User: The target is a bacterial type II toxin-antitoxin system toxin of the RelE/ParE family.

Target sequence: MPVIPMTVLFFKTDSGSEPVKEWLKEFQPIDKKALGEDIRTVQIGWPLGMPLVRKMDTNLWEIRINISSGIARIFFTVDDNTMLLLHGFVKKSQSTPKPNLALAKQRLKQSRRS

Starting antibody Fv: VH: QVQLQESGPGLVKPSETLSLTCTVSGFSMKYSAIHWVRQAPGKGLEWLGVILWSGSFLYNTPFTSRLTISVDTSKNQFSLKLSSVTAADTAVYYCARELRQVLYHWGQGTLVTVSS VL: EIVLTQSPDFQSVTPKEKVTITCRASQSVENTLHWYQQKPDQSPKLLIKHASKSVSGIPSRFSGSGSGTDFTLTINSLEAEDAATYYCQQFLNSPPTFGQGTKLEIK

Structure prediction before any mutation:
């Protein structure tokens, strides 16, 4: 009966860096709060869809978070009760650029080979 | 206990705006989405839109020019406005709570009749 | 937009019979399909979630099956109180959509 929130993990490159984790650290406090609240909503409420989450491809989703400088977009995948954050960026428009989607798909493939 | 209750005017004249509220209790609005669904007399269910506690929303495409959904977190209330109504907007209007892509809890509905 | 088509539109049924209602989606909705019961002058009530998962407080005679595009609601020993209209609803893609409904009446 109790809801167990998903565990958030960060994609780790072959060199050991965690690009999304480092990207999140660079935001100002008010934007960190907005990001944290919406990520928490996904952790507790998964599965969910628009307006907060858009499905991009098989096993690939995007969180869309309003922040002071635009819309933060975070690609993620879910396996069991784990939410793996793959790639994040900020864009002022509603569209997702092809390079960002391609990078998220590449990281999704890399995460499944591990 | 989770409760949702719709309220509104019952009768609205053509070309005017219908305004409804959905008052909620027994759950945290912070992690829930509220949907609006309507049902014309003798017809099926039609999805209108959804709103989150944050104010983020999405409308069904045919309604984007006429529909406004909003939230007042201080009053535990969600609101719907539909402008420029016609007889085709006569329906029972429901609010419903979504959890995990399931509409678990529905209000009892309120009938709005559009008539001169 | 995903169209859900239910069959039959209407069925006159006898108590204690097994009743089967189908729902076909115009494209895959995976398992994100739910069933609701609506009695006259009442709001819809959730019966089955995620194609086949039980809901607390719903009699065990109600069950669901299927995935992808083809789904079935089964009432295993119909009771008189089960006379209602039944709707399937997909929630995988926006907008969420409902089937046109299946009305069951008691003979």
């Amino acid at each position: 009966m109790p809801v167990i929130p998903m565990t958030v993990l960060f994609f780790k490159t072959d060199s050991g860096s965690e690009p999304v984790k480092e990207w999140l650290k660079e935001f100002q406090p008010i934007d960190k709060k907005a990001l944290g609240e919406d990520i928490r909503t996904v952790q507790i409420g998964w599965p969910l869809g628009m307006p907060l989450v858009r499905k991009m491809d098989t096993n690939l989703w995007e969180i869309r978070i309003n922040i002071s400088s635009g819309i933060a977009r975070i690609f993620f995948t879910v396996d069991d009760n784990t939410m793996l954050l793959l790639h994040g960026f900020v864009k002022k428009s509603q569209s997702t650029p092809k390079p960002n989607l391609a990078l998220a798909k590449q990281r999704l493939k890399q995460s499944r080979r591990s | 206990q989770v409760q949702l209750q719709e309220s509104g005017p019952g009768l609205v004249k053509p070309s005017e705006t219908l305004s409804l509220t959905c008052t909620v209790s027994g759950f945290s609005m912070k992690y829930s989405a509220i949907h609006w669904v309507r049902q014309a007399p003798g017809k099926g269910l039609e999805w209108l839109g959804v709103i989150l506690w944050s104010g983020s929303f999405l409308y069904n495409t045919p309604f984007t020019s006429r529909l406004t959904i909003s939230v007042d977190t201080s009053k535990n209330q969600f609101s719907l406005k539909l402008s420029s109504v016609t007889a085709a907007d006569t329906a029972v209007y429901y609010c419903a709570r979504e959890l995990r892509q399931v509409l678990y809890h529905w209000g009892q509905g309120t009938l709005v009749t559009v008539s001169s | 937009e995903i169209v859900l088509t239910q069959s039959p539109d209407f069925q006159s049924v006898t108590p204690k019979e097994k009743v089967t209602i189908t729902c076909r989606a115009s494209q895959s909705v995976e398992n994100t399909l739910h069933w609701y019961q609506q009695k006259p002058d009442q709001s819809p009530k959730l019966l089955i979630k995620h194609a086949s998962k039980s809901v607390s407080g719903i009699p065990s005679r109600f069950s669901g099956s299927g995935s992808g595009t083809d789904f079935t609601l089964t009432i295993n020993s119909l009771e008189a109180e089960d006379a209602a209209t039944y709707y399937c609803q997909q929630f995988l893609n926006s907008p969420p959509t409902f089937g046109q409904g299946t009305k069951l009446e008691i003979k």

Model: All structures and binding effects here are computed estimates that experiments would have to confirm.

User: The first trial is R to T at position 100 of VH, numbering each chain sequentially. The arginine lies against target V3, W46 and P47. Does this change make a better binder?

Model: No, a far worse one is predicted. The variant has no reliable placement on the target, so its contacts are unknown. Threonine may lack the reach or charge this site needs.

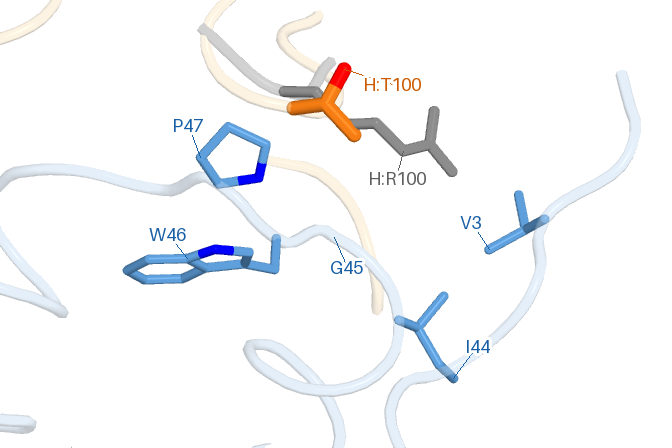
VH R to T at position 100 near target V3, W46 and P47, with the old side chain gray, the new one orange and target residues blue. Only one of the repeated predictions is pictured each time, with dashes for its possible hydrogen bonds; the text counts only contacts that most of the models share.

User: Tell me if R to M at position 100 of VH, replacing that same arginine, compromises binding.

Model: Yes, predicted binding is badly compromised, and again no trustworthy pose emerges. Methionine is long but neutral, which suggests that length alone is not enough.

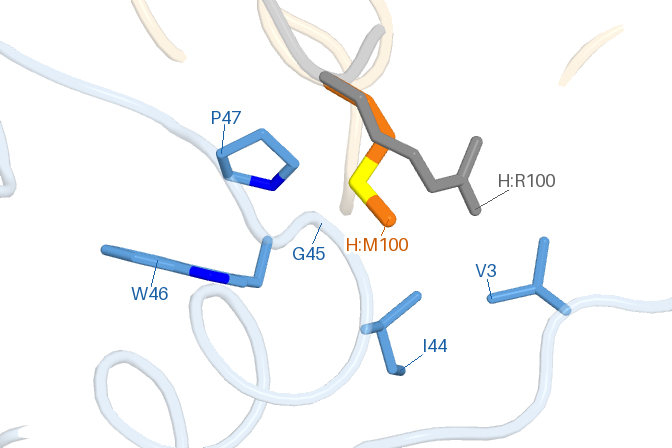
VH R to M at position 100, laid onto the parent's pose beside target V3, W46 and P47.

User: VH Q101 touches target P47 and L48. Q to L at position 101: good idea or bad idea for binding?

Model: Good idea, predicted affinity rises. Leucine keeps both contacts, although VH R100 loses touch with target W46. A nonpolar side chain probably suits this hydrophobic loop better than an amide does. This design becomes the parent.

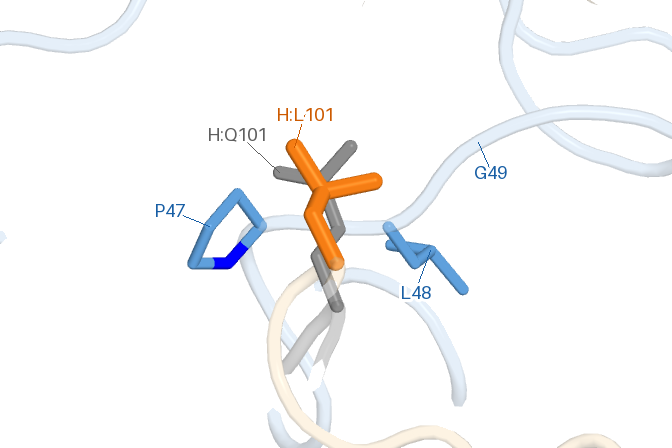
VH Q to L at position 101, with target P47, L48 and G49.

User: VH S54 has no consistent target contact. Does S to R at position 54 improve the binder?

Model: Yes, by a large predicted margin. Arginine reaches target A34, E37 and D38, forms a salt bridge with D38 and hydrogen-bonds to the N66 backbone. VH Y31 also gains contact with target R40, while VH W53 meets target E37 and hydrogen-bonds to T41. A long, positive side chain likely complements this acidic helix and helps seat its neighbors. The new parent carries both VH R54 and L101.

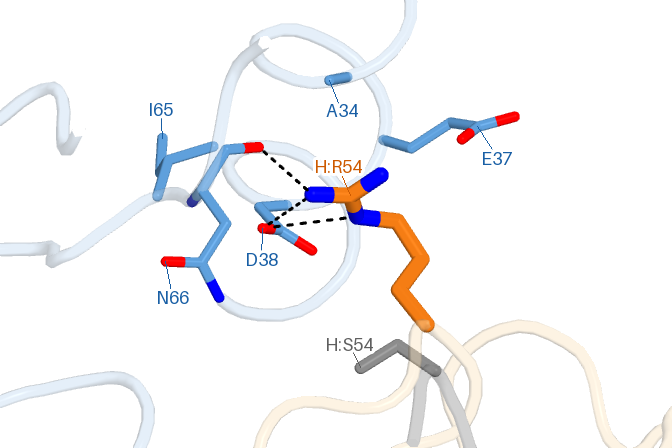
VH S to R at position 54, with target A34, E37, D38 and N66.

User: VH A33 also lacks a steady contact. Tell me if A to L at position 33 compromises binding.

Model: No, modelled binding is intact, at about the same level. Leucine reaches target L48, but that seems to add little, and the parent keeps alanine.

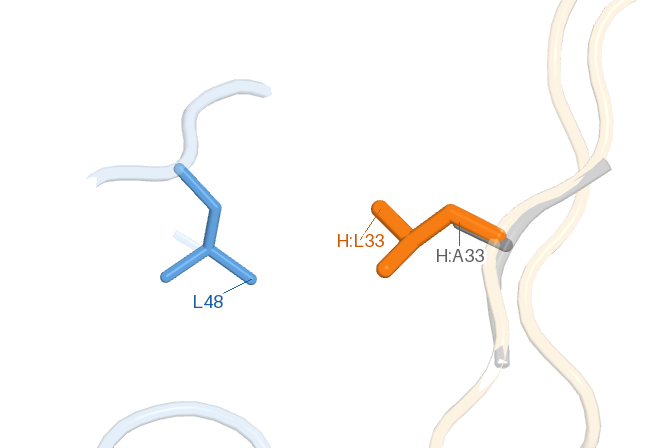
VH A to L at position 33, with target L48.

User: VH L52 rests on the target's P51 and L52. L to S at position 52: good idea or bad?

Model: Bad idea; predicted binding drops. Serine only grazes target P51, and VH L58 loses its contact there. VH V50 and S56 settle against that proline, and S56 hydrogen-bonds to target N66, but these apparently cannot replace leucine's hydrophobic packing.

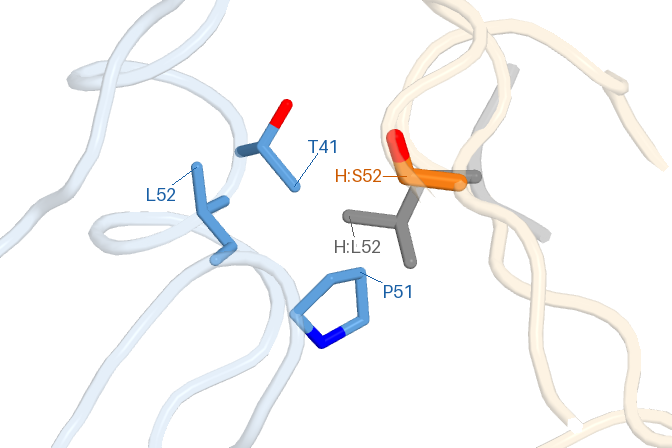
VH L to S at position 52, with target T41, P51 and L52.

User: In this parent, VH R100 contacts target W46 and P47. Does R to K at position 100 make a better binder?

Model: No, it is predicted to be about the same, so arginine stays. Lysine keeps both contacts. Set beside threonine and methionine, this suggests the site needs length together with a positive charge, though no salt bridge appears to explain why.

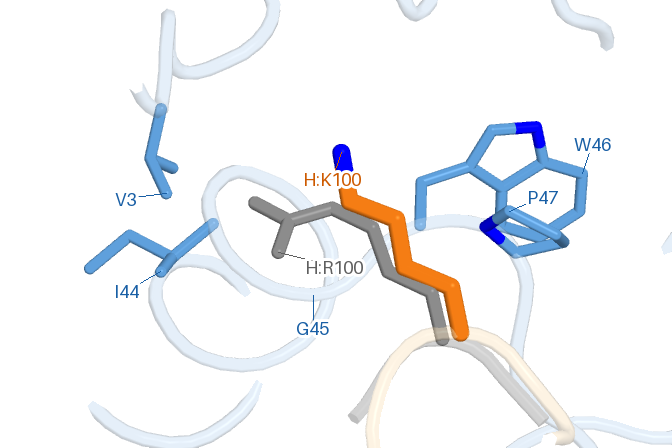
VH R to K at position 100, with target V3, W46 and P47.

User: VL L92 makes no lasting target contact. Tell me if L to Y at position 92 compromises binding.

Model: No, computed binding is essentially unchanged. Tyrosine hydrogen-bonds to target K55, perhaps only replacing a bond to water. The change is not carried forward.

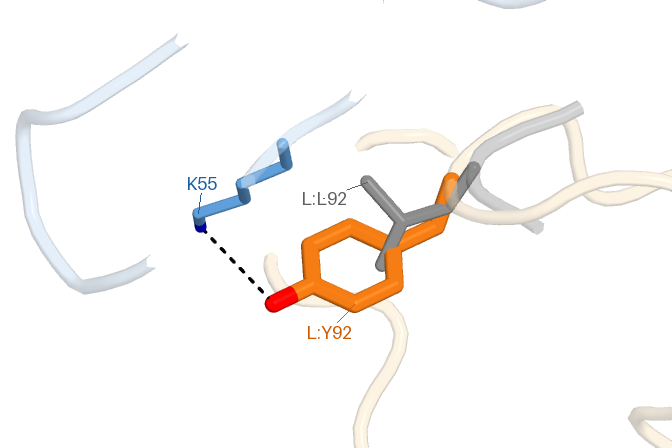
VL L to Y at position 92, with target K55.

User: VL T32 has no steady partner on the target. T to V at position 32: good idea or bad?

Model: Neither, really. Predicted binding holds steady. The similarly sized valine finds no partner either, so the hydroxyl probably matters little. The parent stands.

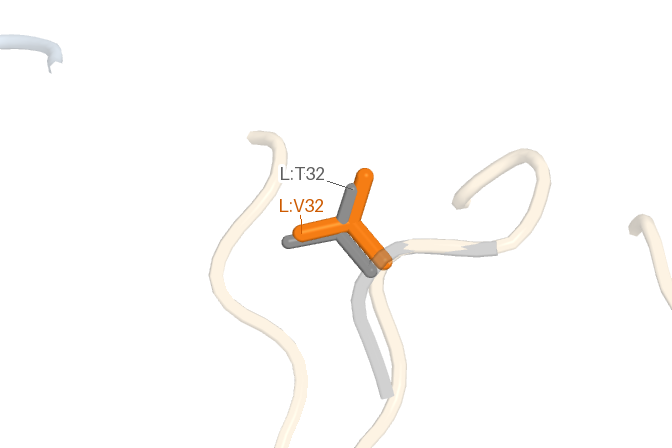
VL T to V at position 32, with no target residue close enough to draw.

User: VL S94 does not consistently touch the target. Does S to D at position 94 make a better binder?

Model: No, a worse one, by prediction. Aspartate lies against target M50, and VH S56 gains contact with target P51. Placing a charge beside nonpolar methionine likely costs more than these contacts return.

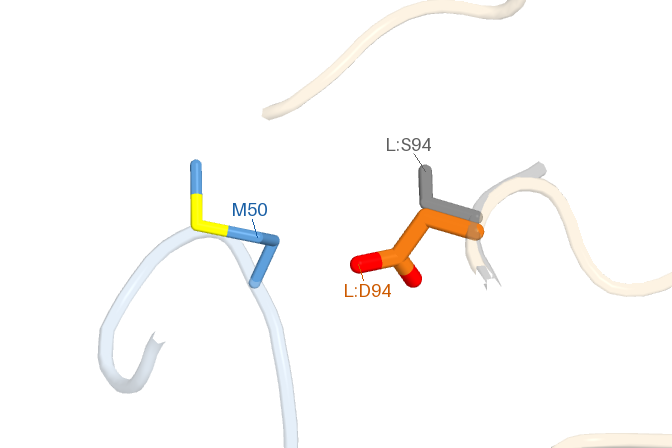
VL S to D at position 94, with target M50.

User: VL K53 has no stable target contact. Tell me if K to Q at position 53 compromises binding.

Model: No, binding is expected to stay about level. Glutamine does not engage the target either, so the charge seems dispensable. The parent keeps lysine.

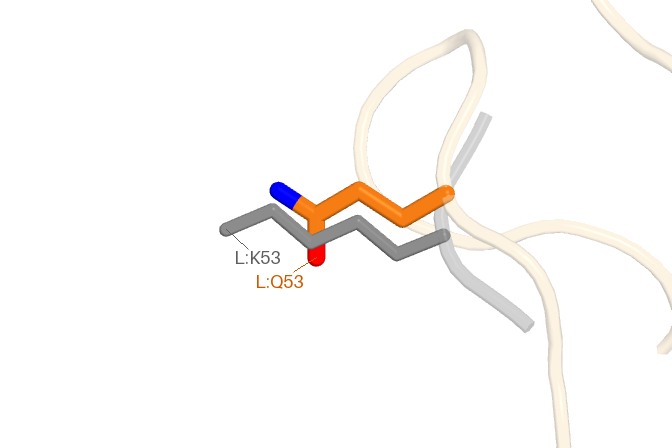
VL K to Q at position 53, with no target residue near enough to show.

User: Back to VH R100, which sits against target W46 and P47. R to F at position 100: good idea or bad?

Model: Bad idea; predicted binding drops sharply. Phenylalanine touches target V3, G45 and P47, but not W46. Like threonine and methionine it is neutral, which supports the inference that positive charge matters here.

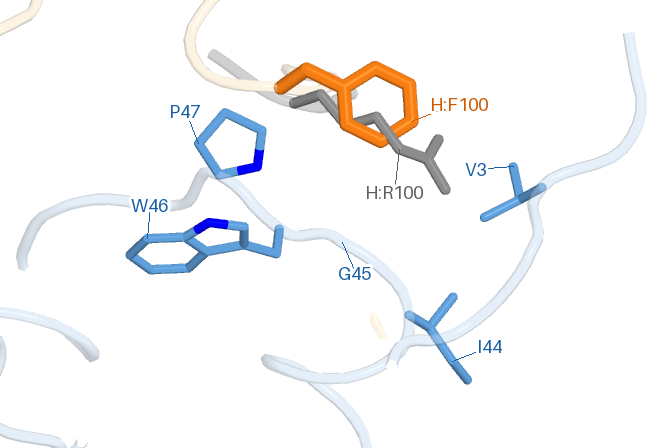
VH R to F at position 100, with target V3, G45, W46 and P47.

User: VH L101 nestles against target P47 and L48. Does L to W at position 101 improve the binder?

Model: No, it is predicted to be much worse. Tryptophan keeps both contacts, reaches target W61 and hydrogen-bonds to the target's L48 backbone. These contacts do not explain the loss; the large ring may fit only with strain.

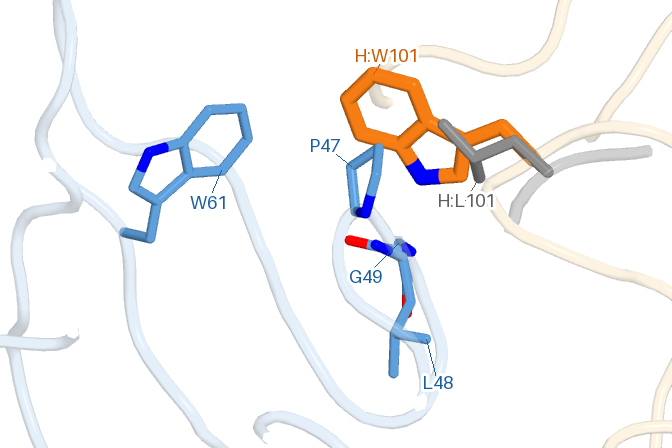
VH L to W at position 101, with target P47, L48 and W61.

User: Tell me if L to Y at position 101 of VH, replacing that same leucine, compromises binding.

Model: Yes, modelled binding is compromised, though less than with tryptophan. Tyrosine touches target P47, L48 and G49 and hydrogen-bonds to the L48 backbone, while VH S56 picks up target P51. The site seems to prefer a medium aliphatic side chain to either an amide or an aromatic ring.

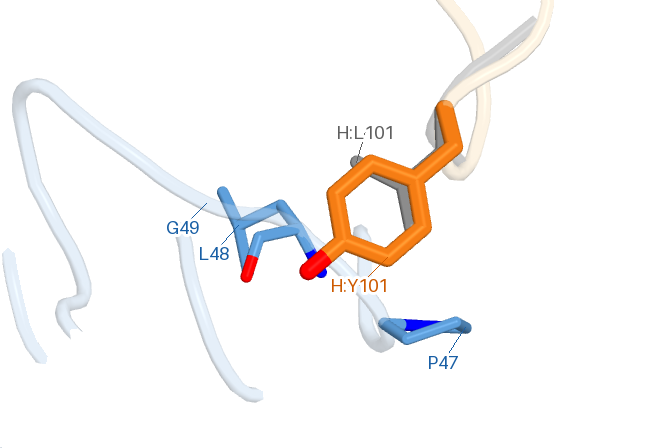
VH L to Y at position 101, with target P47, L48 and G49.

User: VH S56 just brushes target P51 and N66. S to W at position 56: good idea or bad?

Model: Bad idea; computed affinity falls. Tryptophan covers target P51, L52 and N66 and hydrogen-bonds to the P51 backbone. The contacts give no clear cause, but its bulk may crowd a patch that VH L52 already occupies.

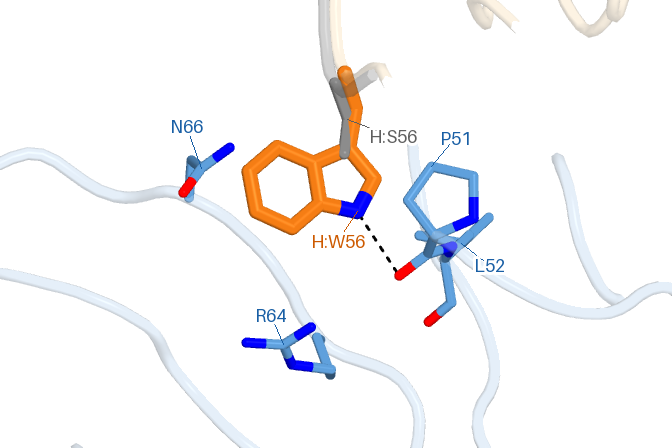
VH S to W at position 56, with target P51, L52, R64 and N66.

User: VH V50 makes only glancing contact with target M50 and P51. Does V to Y at position 50 make a better binder?

Model: No, a far worse one is predicted. Tyrosine presses on both residues and hydrogen-bonds to the target's M50 backbone. However, VH L52 and L58 lose target P51, and VH R54 loses its bond to the target's N66 backbone. The ring probably wedges these neighbors away.

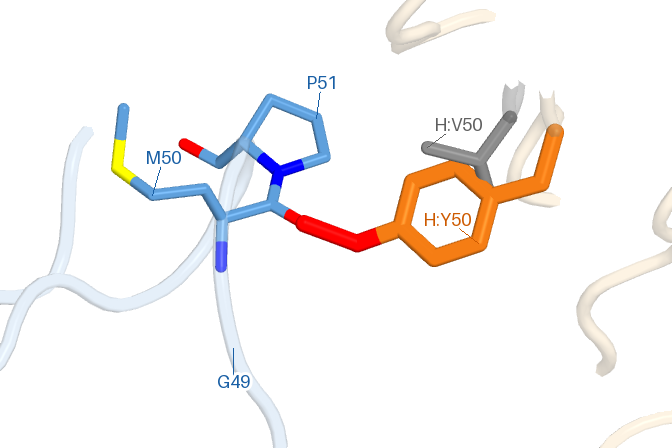
VH V to Y at position 50, with target G49, M50 and P51.

User: Which design comes out best overall?

Model: The one with two VH changes, Q to L at position 101 and S to R at position 54. It is predicted to bind far better than the start, and its interface is modelled with confidence.

Final design: VH: QVQLQESGPGLVKPSETLSLTCTVSGFSMKYSAIHWVRQAPGKGLEWLGVILWRGSFLYNTPFTSRLTISVDTSKNQFSLKLSSVTAADTAVYYCARELRLVLYHWGQGTLVTVSS VL: EIVLTQSPDFQSVTPKEKVTITCRASQSVENTLHWYQQKPDQSPKLLIKHASKSVSGIPSRFSGSGSGTDFTLTINSLEAEDAATYYCQQFLNSPPTFGQGTKLEIK

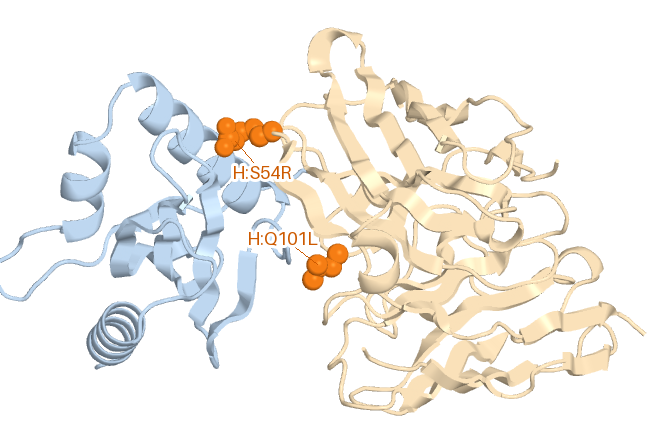
The whole final complex, with the target pale blue, the binder pale orange and the side chains that differ from the start as orange spheres.

User: What does this target want from a binder?

Model: Along the target's helix, the predictions favor arginine at VH 54, pairing with target D38, with aromatic VH Y31 and W53 around target T41. At the target's W46 to L52 loop, they favor a long, positive side chain at VH 100, either arginine or lysine, and leucine at VH 101 and 52. VH L58 against target P51 and a salt bridge from VL E30 to target K55 complete the interface, though these, like VH Y31 and W53, are never varied.

The predictions argue against neutral replacements at VH 100, shrinking VH L52 to serine, aspartate at VL 94, and bulky aromatics at VH 50, 56 or 101. Extra contacts alone do not raise predicted affinity; the favored side chains appear to match the local charge and polarity without displacing their neighbors.